# Substitutions in a minibinder against a DUF2378 family protein

The starting design was a helical minibinder of 71 residues, modelled against a DUF2378 family protein from Myxococcia. All structures and binding effects described here came from computation, not measurement.

Target sequence: MAIVDANRFPTVARYLEVHRGRLDRYPQCQGKGGLLRDVVEEQLLAEVMDVLPPEVAELLKNPPPVNVWTSEMLMEVVFQAVGDLHFRTAAEAEEWVYTHDLARFQGKLYRLLMVVMSPIAVLRTVGKRWEAFHRGTTLDVQAEKNRALGFLRFPEWLYLPESKINMCGSFRAALAAGGAKQTAVRLIEVTSTQHVYEAIWN

Starting binder sequence: SDEDTENEVGEIISYLYDDDDELRAIMRKMIAYDPELALELLDVIVNSDDPSYSPELRKVAKEVAEEARKK

Folding the sequences together gives this model.
Amino acid sequence: MAIVDANRFPTVARYLEVHRGRLDRYPQCQGKGGLLRDVVEEQLLAEVMDVLPPEVAELLKNPPPVNVWTSEMLMEVVFQAVGDLHFRTAAEAEEWVYTHDLARFQGKLYRLLMVVMSPIAVLRTVGKRWEAFHRGTTLDVQAEKNRALGFLRFPEWLYLPESKINMCGSFRAALAAGGAKQTAVRLIEVTSTQHVYEAIWN
Amino acid sequence: SDEDTENEVGEIISYLYDDDDELRAIMRKMIAYDPELALELLDVIVNSDDPSYSPELRKVAKEVAEEARKK
């Protein structure tokens, strides 16, 4: 049964409590190793690997290649640990995600794609991009002229609302890269199997 | 730009646009914006071993790249 210091890692501790110490639930839920790139390259958890759950420590010590599918549950614990260790607030985590994703979307190749797309088309890309990097979970995007809803669906509590790192930063980055102005994204509904994100922009 | 980013962009194109005329239109706009980078991307799509790239996507990318190089 996995445990962590709840004072240092309160979100990870809550996640372990919810799943009764098991991190092998939902083996059908996977993400690509490339999702961990920034965490590994920036060594964000390098000094704490040995105090995280053994399965998570092993993942960080032997990170999967970028195109290899690995446990979504373990990846979520990695992002919760980053959130617990490095950010005081969800807003700080959102800005970290936003900055990193925006820099990726402003690279030459993504810029080339964004020139031919509208903000609405960019948001639909986020849903398709989810499917390129995740399996066992879904992200459906319903877009209007200046407003969109993202429906992230997952097995019971695979994602927690307490997690500071979530999709808000990524949606904002995609919209900004697509030319949208005055973007705001917020989590408006939380259930045990669904998060609903609302994006608005001009 | 690295090969992972090129594959990511190629995959996004393949998911969003499956109509040949739409694919031609966006690829021609990319050529107009930055011909060297667009041709590099189109060559990656044409020559990739990635099974997610359909034969139709590869065919259109090849035709647009050949069209652009004749000018």

The binder's first helix laid Thr5, Val9, Ile12 and Ile13 along a hydrophobic patch formed by target Leu109, Tyr110 and Leu113. Beside it, Asp4 and Glu8 made salt bridges to target Arg37 and Arg129, respectively. The second and third helices covered target Leu112, Val115 and Val116. Each design was built on, and compared with, the best so far, called the incumbent. Residues below belong to the binder unless assigned to the target.

## Proline in place of Glu6, arginine in place of Leu16

This pair produced a predicted loss. Pro6 still met target Leu109, and Arg16 still lay against target Met117 and Thr125, so the contacts offered little explanation. Proline lacks a backbone amide hydrogen and may have unsettled the first helix.

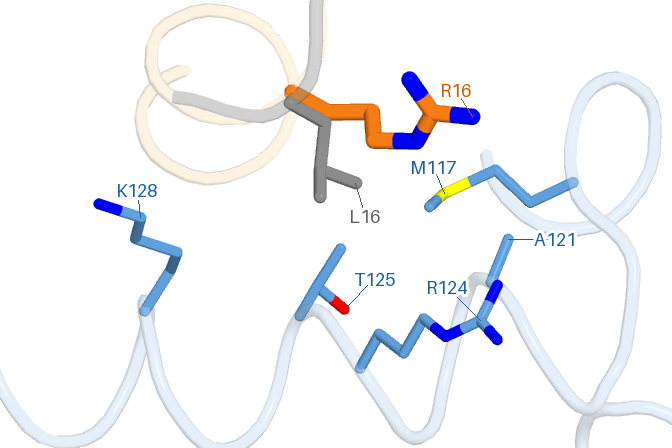
Arginine in place of Leu16 near target Met117 and Thr125, with the old side chain gray, the new one orange and target residues blue. Here and below, any dashes link polar atoms that lie close in one sampled model; the discussion ignores those that don't recur across predictions.

## Phenylalanine in place of Tyr15, valine in place of Ile26

Predicted binding was about the same, and the incumbent stayed. Phe15 kept its contact with target Lys128 but no longer reached target Ala132, while Val26 still touched target Val116. Both conservative trims seemed tolerable.

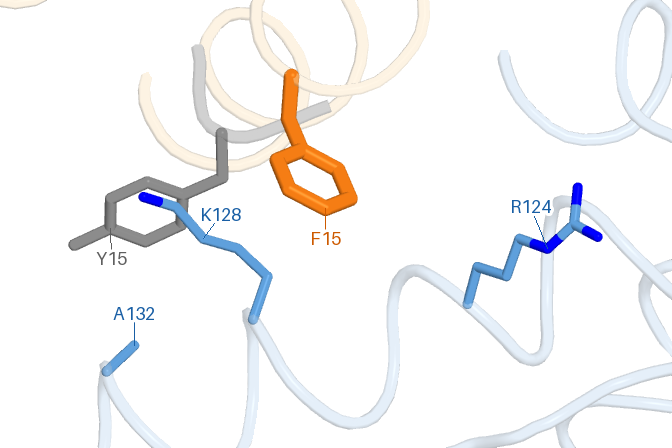
Phenylalanine in place of Tyr15, with target Arg124, Lys128 and Ala132.

## Phenylalanine in place of Glu6, arginine in place of Leu16

The model showed no appreciable change. Phe6 took over the contact with target Leu109, and Arg16 only grazed target Met117 and Thr125. Glu8 and Asp34 gained salt bridges to target Arg104 and Lys108, possibly offsetting lost packing. Since arginine was tolerated here, proline became the likelier cause of the earlier loss.

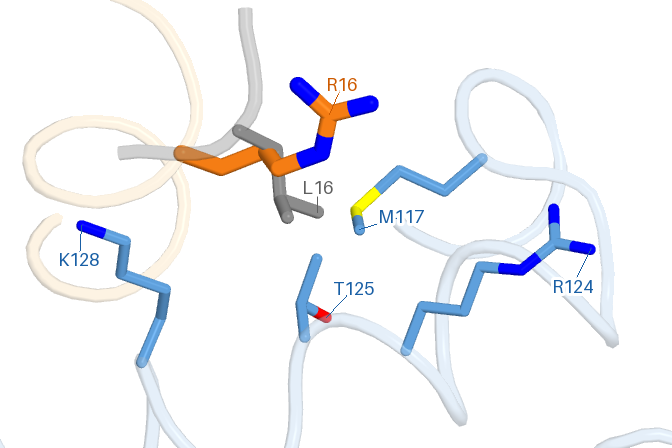
Arginine in place of Leu16, with target Met117, Arg124, Thr125 and Lys128.

## Glutamine in place of Asp4, isoleucine in place of Met30

A predicted loss followed. Neutral Gln4 gave up the salt bridge to target Arg37 and settled against target Gly34 and Phe133. Met30, on the second helix, had spanned target Leu112, Leu113 and Val116, whereas the shorter, branched isoleucine reached only the first. Either substitution could have contributed.

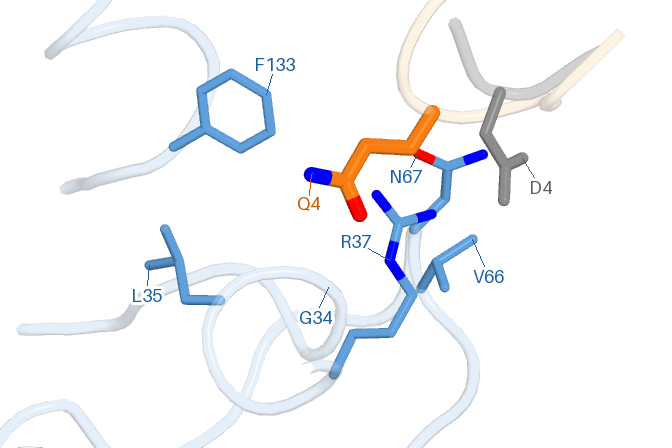
Glutamine in place of Asp4, with target Gly34, Arg37 and Phe133.

## Asparagine in place of Asp2, proline in place of Glu8

The predicted loss was large, and no reliable binding arrangement emerged. Asp2 had hardly touched the target, but Glu8 had hydrogen-bonded to target Tyr110 and paired with target Arg129. Proline can do neither and disrupts helices, making it the more probable cause.

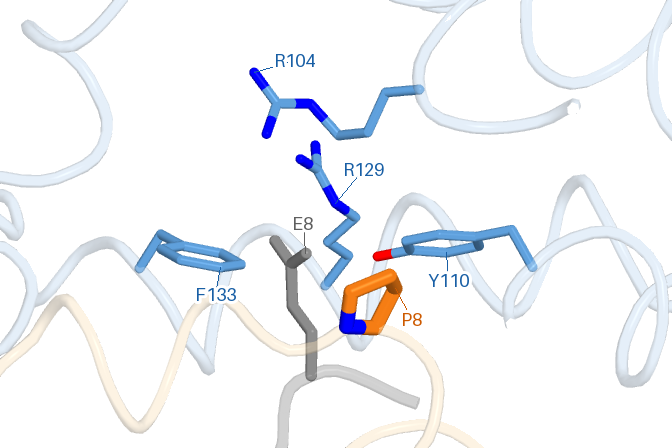
Proline in place of Glu8, laid onto the earlier design's pose, with target Arg104, Tyr110, Arg129 and Phe133.

## Aspartate in place of Ser1, methionine in place of Leu37

These substitutions were neutral in the prediction. Position 1 had no lasting target contact in either form. On the third helix, flexible, nonpolar Met37 reproduced leucine's packing against target Lys108, Leu109 and Leu112.

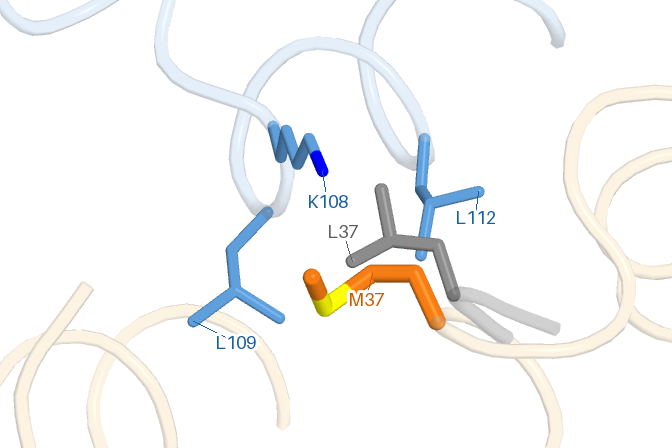
Methionine in place of Leu37, with target Lys108, Leu109 and Leu112.

## Tyrosine in place of Asp34, tryptophan in place of Ala38

This design suffered a large predicted loss and could not be placed with confidence. Ala38 had rested against target Leu112, which the loop residue Asp34 only brushed. Two aromatic rings may have been too bulky for so close an approach.

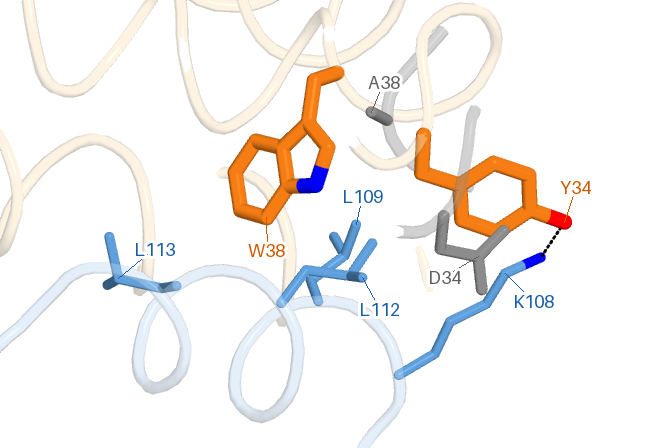
Tyrosine in place of Asp34 and tryptophan in place of Ala38, near target Leu109 and Leu112.

## Phenylalanine in place of Tyr17, leucine in place of Met30

The outcome was a predicted loss, with the binder's placement uncertain. Tyr17, in a loop, had scarcely met target Met117, while Met30 had covered target Leu112, Leu113 and Val116. A second setback involving a branched residue at position 30 suggested that methionine's reach mattered, although neither design isolated it.

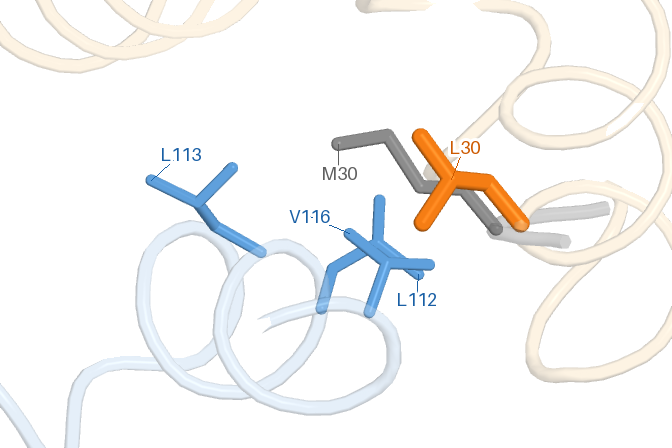
Leucine in place of Met30, with target Leu112, Leu113 and Val116.

## Phenylalanine in place of Val9, leucine in place of Lys29

A large predicted loss left no dependable model of the complex. Val9 had nestled among target Leu109, Tyr110 and Leu113, where a phenyl ring may not fit. Lys29 had touched target Val116, and its replacement could also have played a part.

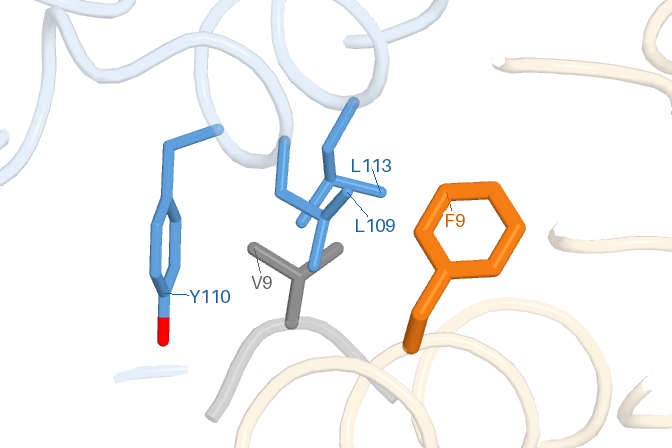
Phenylalanine in place of Val9, with target Leu109, Tyr110 and Leu113.

## Phenylalanine in place of Asp4, alanine in place of Leu37

There was little predicted change, although the binder shifted. Phe4 traded the salt bridge to target Arg37 for packing against target Tyr110 and Arg129, and Ala37 made only slight contact. Thr5 lost its packing, and Glu8 its hydrogen bond. The new ring contacts may have compensated, but the incumbent was retained.

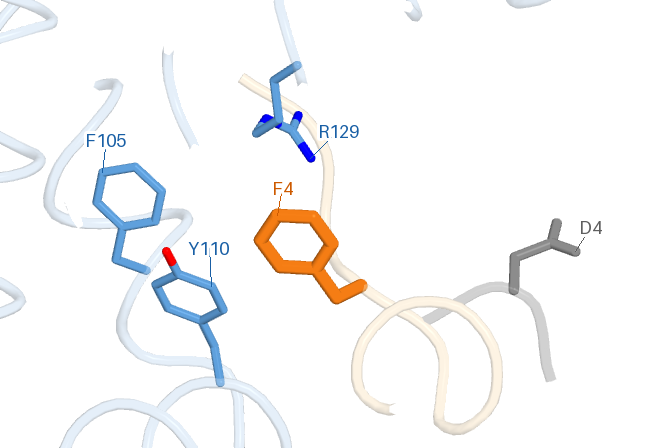
Phenylalanine in place of Asp4, with the old binder laid onto the new pose, near target Phe105, Tyr110 and Arg129.

## Tryptophan in place of both Glu8 and Ile12

The two substitutions brought a predicted loss and an unresolved binding position. Glu8's polar bonds were no longer available, and Ile12 had already fitted against target Tyr110, Leu113 and Thr125. Large rings on successive helical turns plausibly crowded the interface.

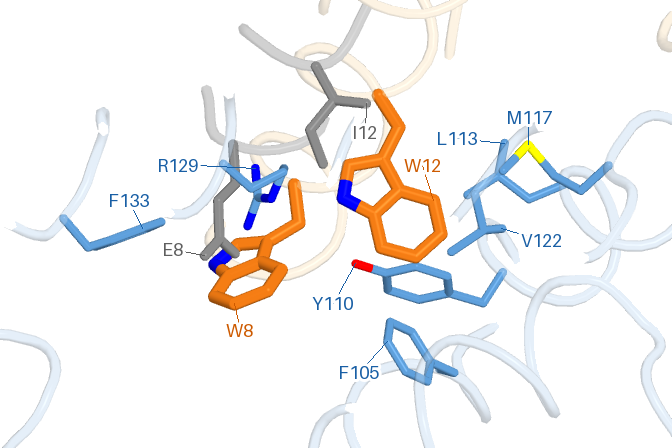
Tryptophan in place of Glu8 and Ile12, near target Tyr110, Leu113, Arg129 and Phe133.

## Glutamine in place of Glu11, lysine in place of Tyr15

A predicted gain made this design the incumbent. Gln11 remained marginal, and Lys15 packed against target Lys128 and Ala132 as tyrosine had. Ile12 gained contact with target Arg129, while Glu8 lost its salt bridge there. These changes did not clearly explain the gain, though lysine's charge may have suited nearby target Glu131.

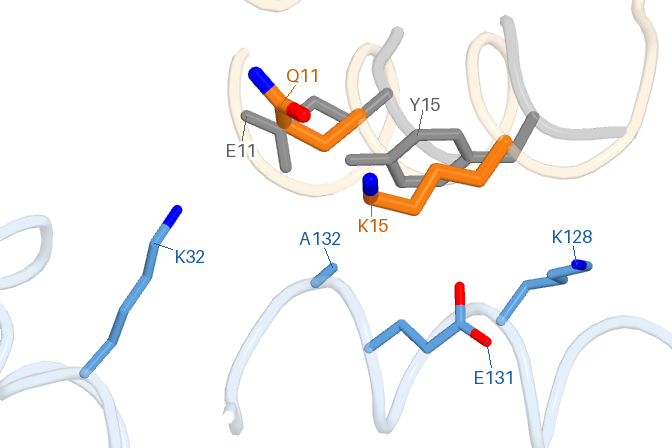
Glutamine in place of Glu11 and lysine in place of Tyr15, with target Lys32, Lys128, Glu131 and Ala132.

## Leucine in place of Asn7, phenylalanine in place of Leu37

The prediction showed a large loss, without a trustworthy pose. Leucine could not supply Asn7's hydrogen bond to target Asn67. A rigid ring at position 37 may also have fitted poorly against target Lys108, Leu109 and Leu112.

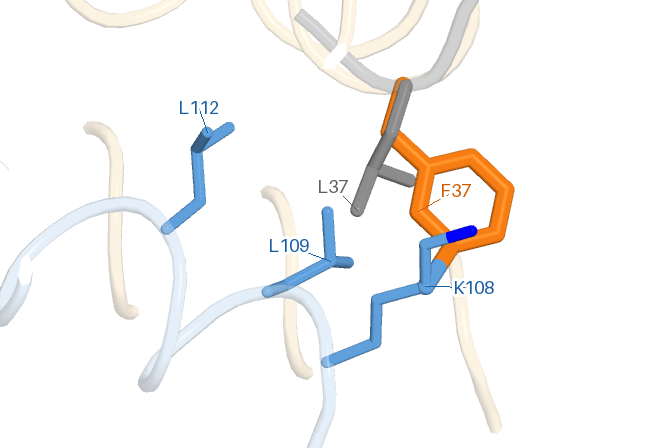
Phenylalanine in place of Leu37, with target Lys108, Leu109 and Leu112.

## Glutamate in place of Thr5, phenylalanine in place of Ile26

This pair gave a large predicted gain and was carried forward. Thr5 had simply packed against target Leu109 and Tyr110. Glu5 also hydrogen-bonded to the backbone of target Lys108, Leu109 and Tyr110, apparently capping the start of that helix, where free amide groups suit a carboxylate.

Phe26 extended isoleucine's contact with target Val116 to target Leu113 and Met117, covering more hydrophobic surface. Elsewhere, Glu8 regained its salt bridge to target Arg129, and Gln11 hydrogen-bonded to target Lys32. The two substitutions' shares could not be separated.

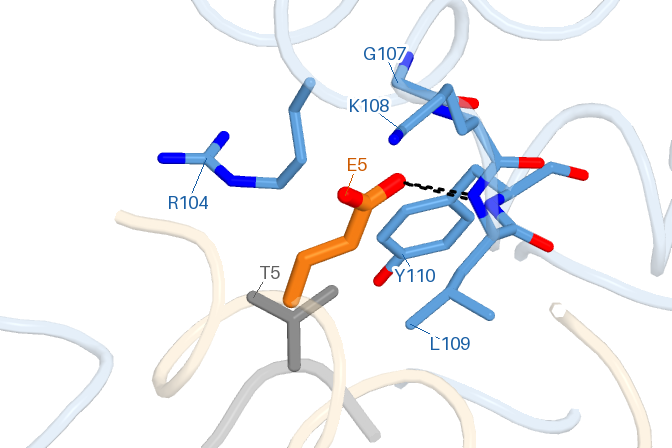
Glutamate in place of Thr5, with target Gly107, Lys108, Leu109 and Tyr110.

## Arginine in place of Glu8, histidine in place of Leu37

A large loss was predicted. Glu8 had paired with target Arg104 and Arg129, whereas Arg8 put a like charge beside the former, probably causing repulsion, and lost the hydrogen bond to target Tyr110. The more polar His37 kept contact with target Lys108 but not with the two leucines.

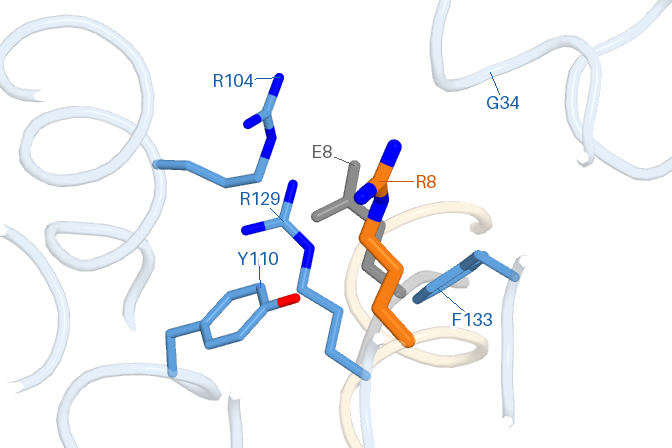
Arginine in place of Glu8, with target Arg104, Tyr110, Arg129 and Phe133.

## Tyrosine in place of Glu5, glutamine in place of Lys15

The result was a large predicted loss. Tyr5 lay against target Arg104 and made none of glutamate's backbone hydrogen bonds, which supported the proposed value of the helix cap. However, Gln15 also lost what Lys15 had in the incumbent: contact with target Glu131 and a backbone hydrogen bond with target Lys128.

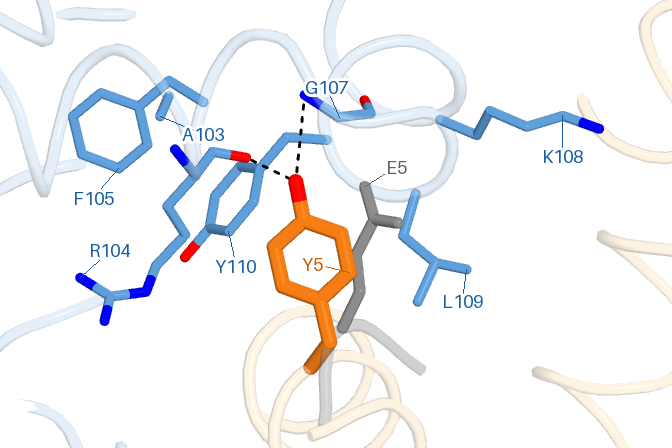
Tyrosine in place of Glu5, with target Arg104, Gly107, Lys108, Leu109 and Tyr110.

## Glutamate in place of Asp4, valine in place of Tyr33

This design became the incumbent through a predicted gain. Glu4 kept the salt bridge to target Arg37 without aspartate's closeness to target Glu41, perhaps easing repulsion. Val33 touched target Leu112 and Val115 just as tyrosine had, suggesting that a small hydrophobic group sufficed.

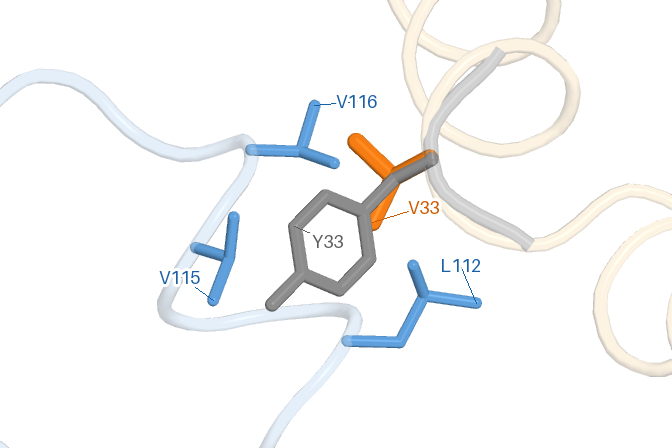
Valine in place of Tyr33, with target Leu112, Val115 and Val116.

## Methionine in place of Leu16, aspartate in place of Ser52

Predicted binding held level, so neither substitution was kept. Met16 exchanged contact with target Lys128 for target Leu113 and Met117. Asp52 formed a salt bridge to target Lys32 from a loop position that had made no stable contact. Extra contacts alone did not ensure a gain.

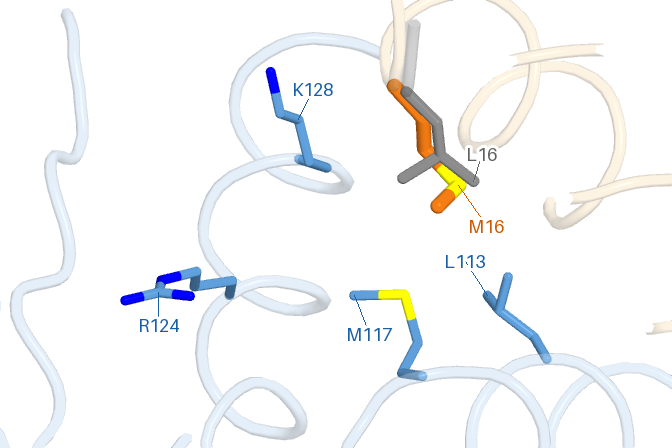
Methionine in place of Leu16, with target Leu113, Met117, Arg124 and Lys128.

## The final design

The best design carried Glu4, Glu5, Gln11, Lys15, Phe26 and Val33. It showed a large predicted gain over the start, with a confidently modelled interface.

Final binder sequence: SDEEEENEVGQIISKLYDDDDELRAFMRKMIAVDPELALELLDVIVNSDDPSYSPELRKVAKEVAEEARKK

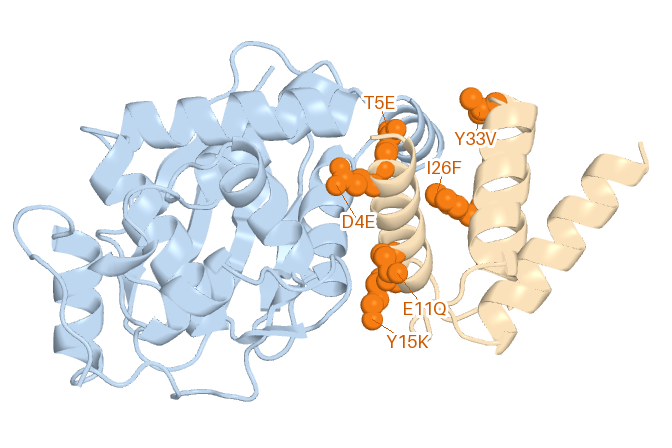
The final complex, with the target pale blue, the binder pale orange and side chains that differ from the start as orange spheres.

## What the target favored

The predictions favored an acidic first helix: Glu4 toward target Arg37, Glu5 on the backbone of target residues 108–110, and Glu8 reaching target Arg104, Tyr110 and Arg129. Asn7 and Gln11 supplied flanking hydrogen bonds, and Lys15 lay near target Glu131.

Over the hydrophobic patch, they favored aliphatic Val9 and Ile12, aromatic Phe26, flexible Met30, compact Val33, and leucine or methionine at position 37. Because substitutions came in pairs, each preference remained an inference.

The features to avoid, all associated with predicted losses, were proline in the first helix, positive charge at position 8, removal of the Glu5 carboxylate, branched residues at 30, and rings at 8, 9, 12, 37 or 38.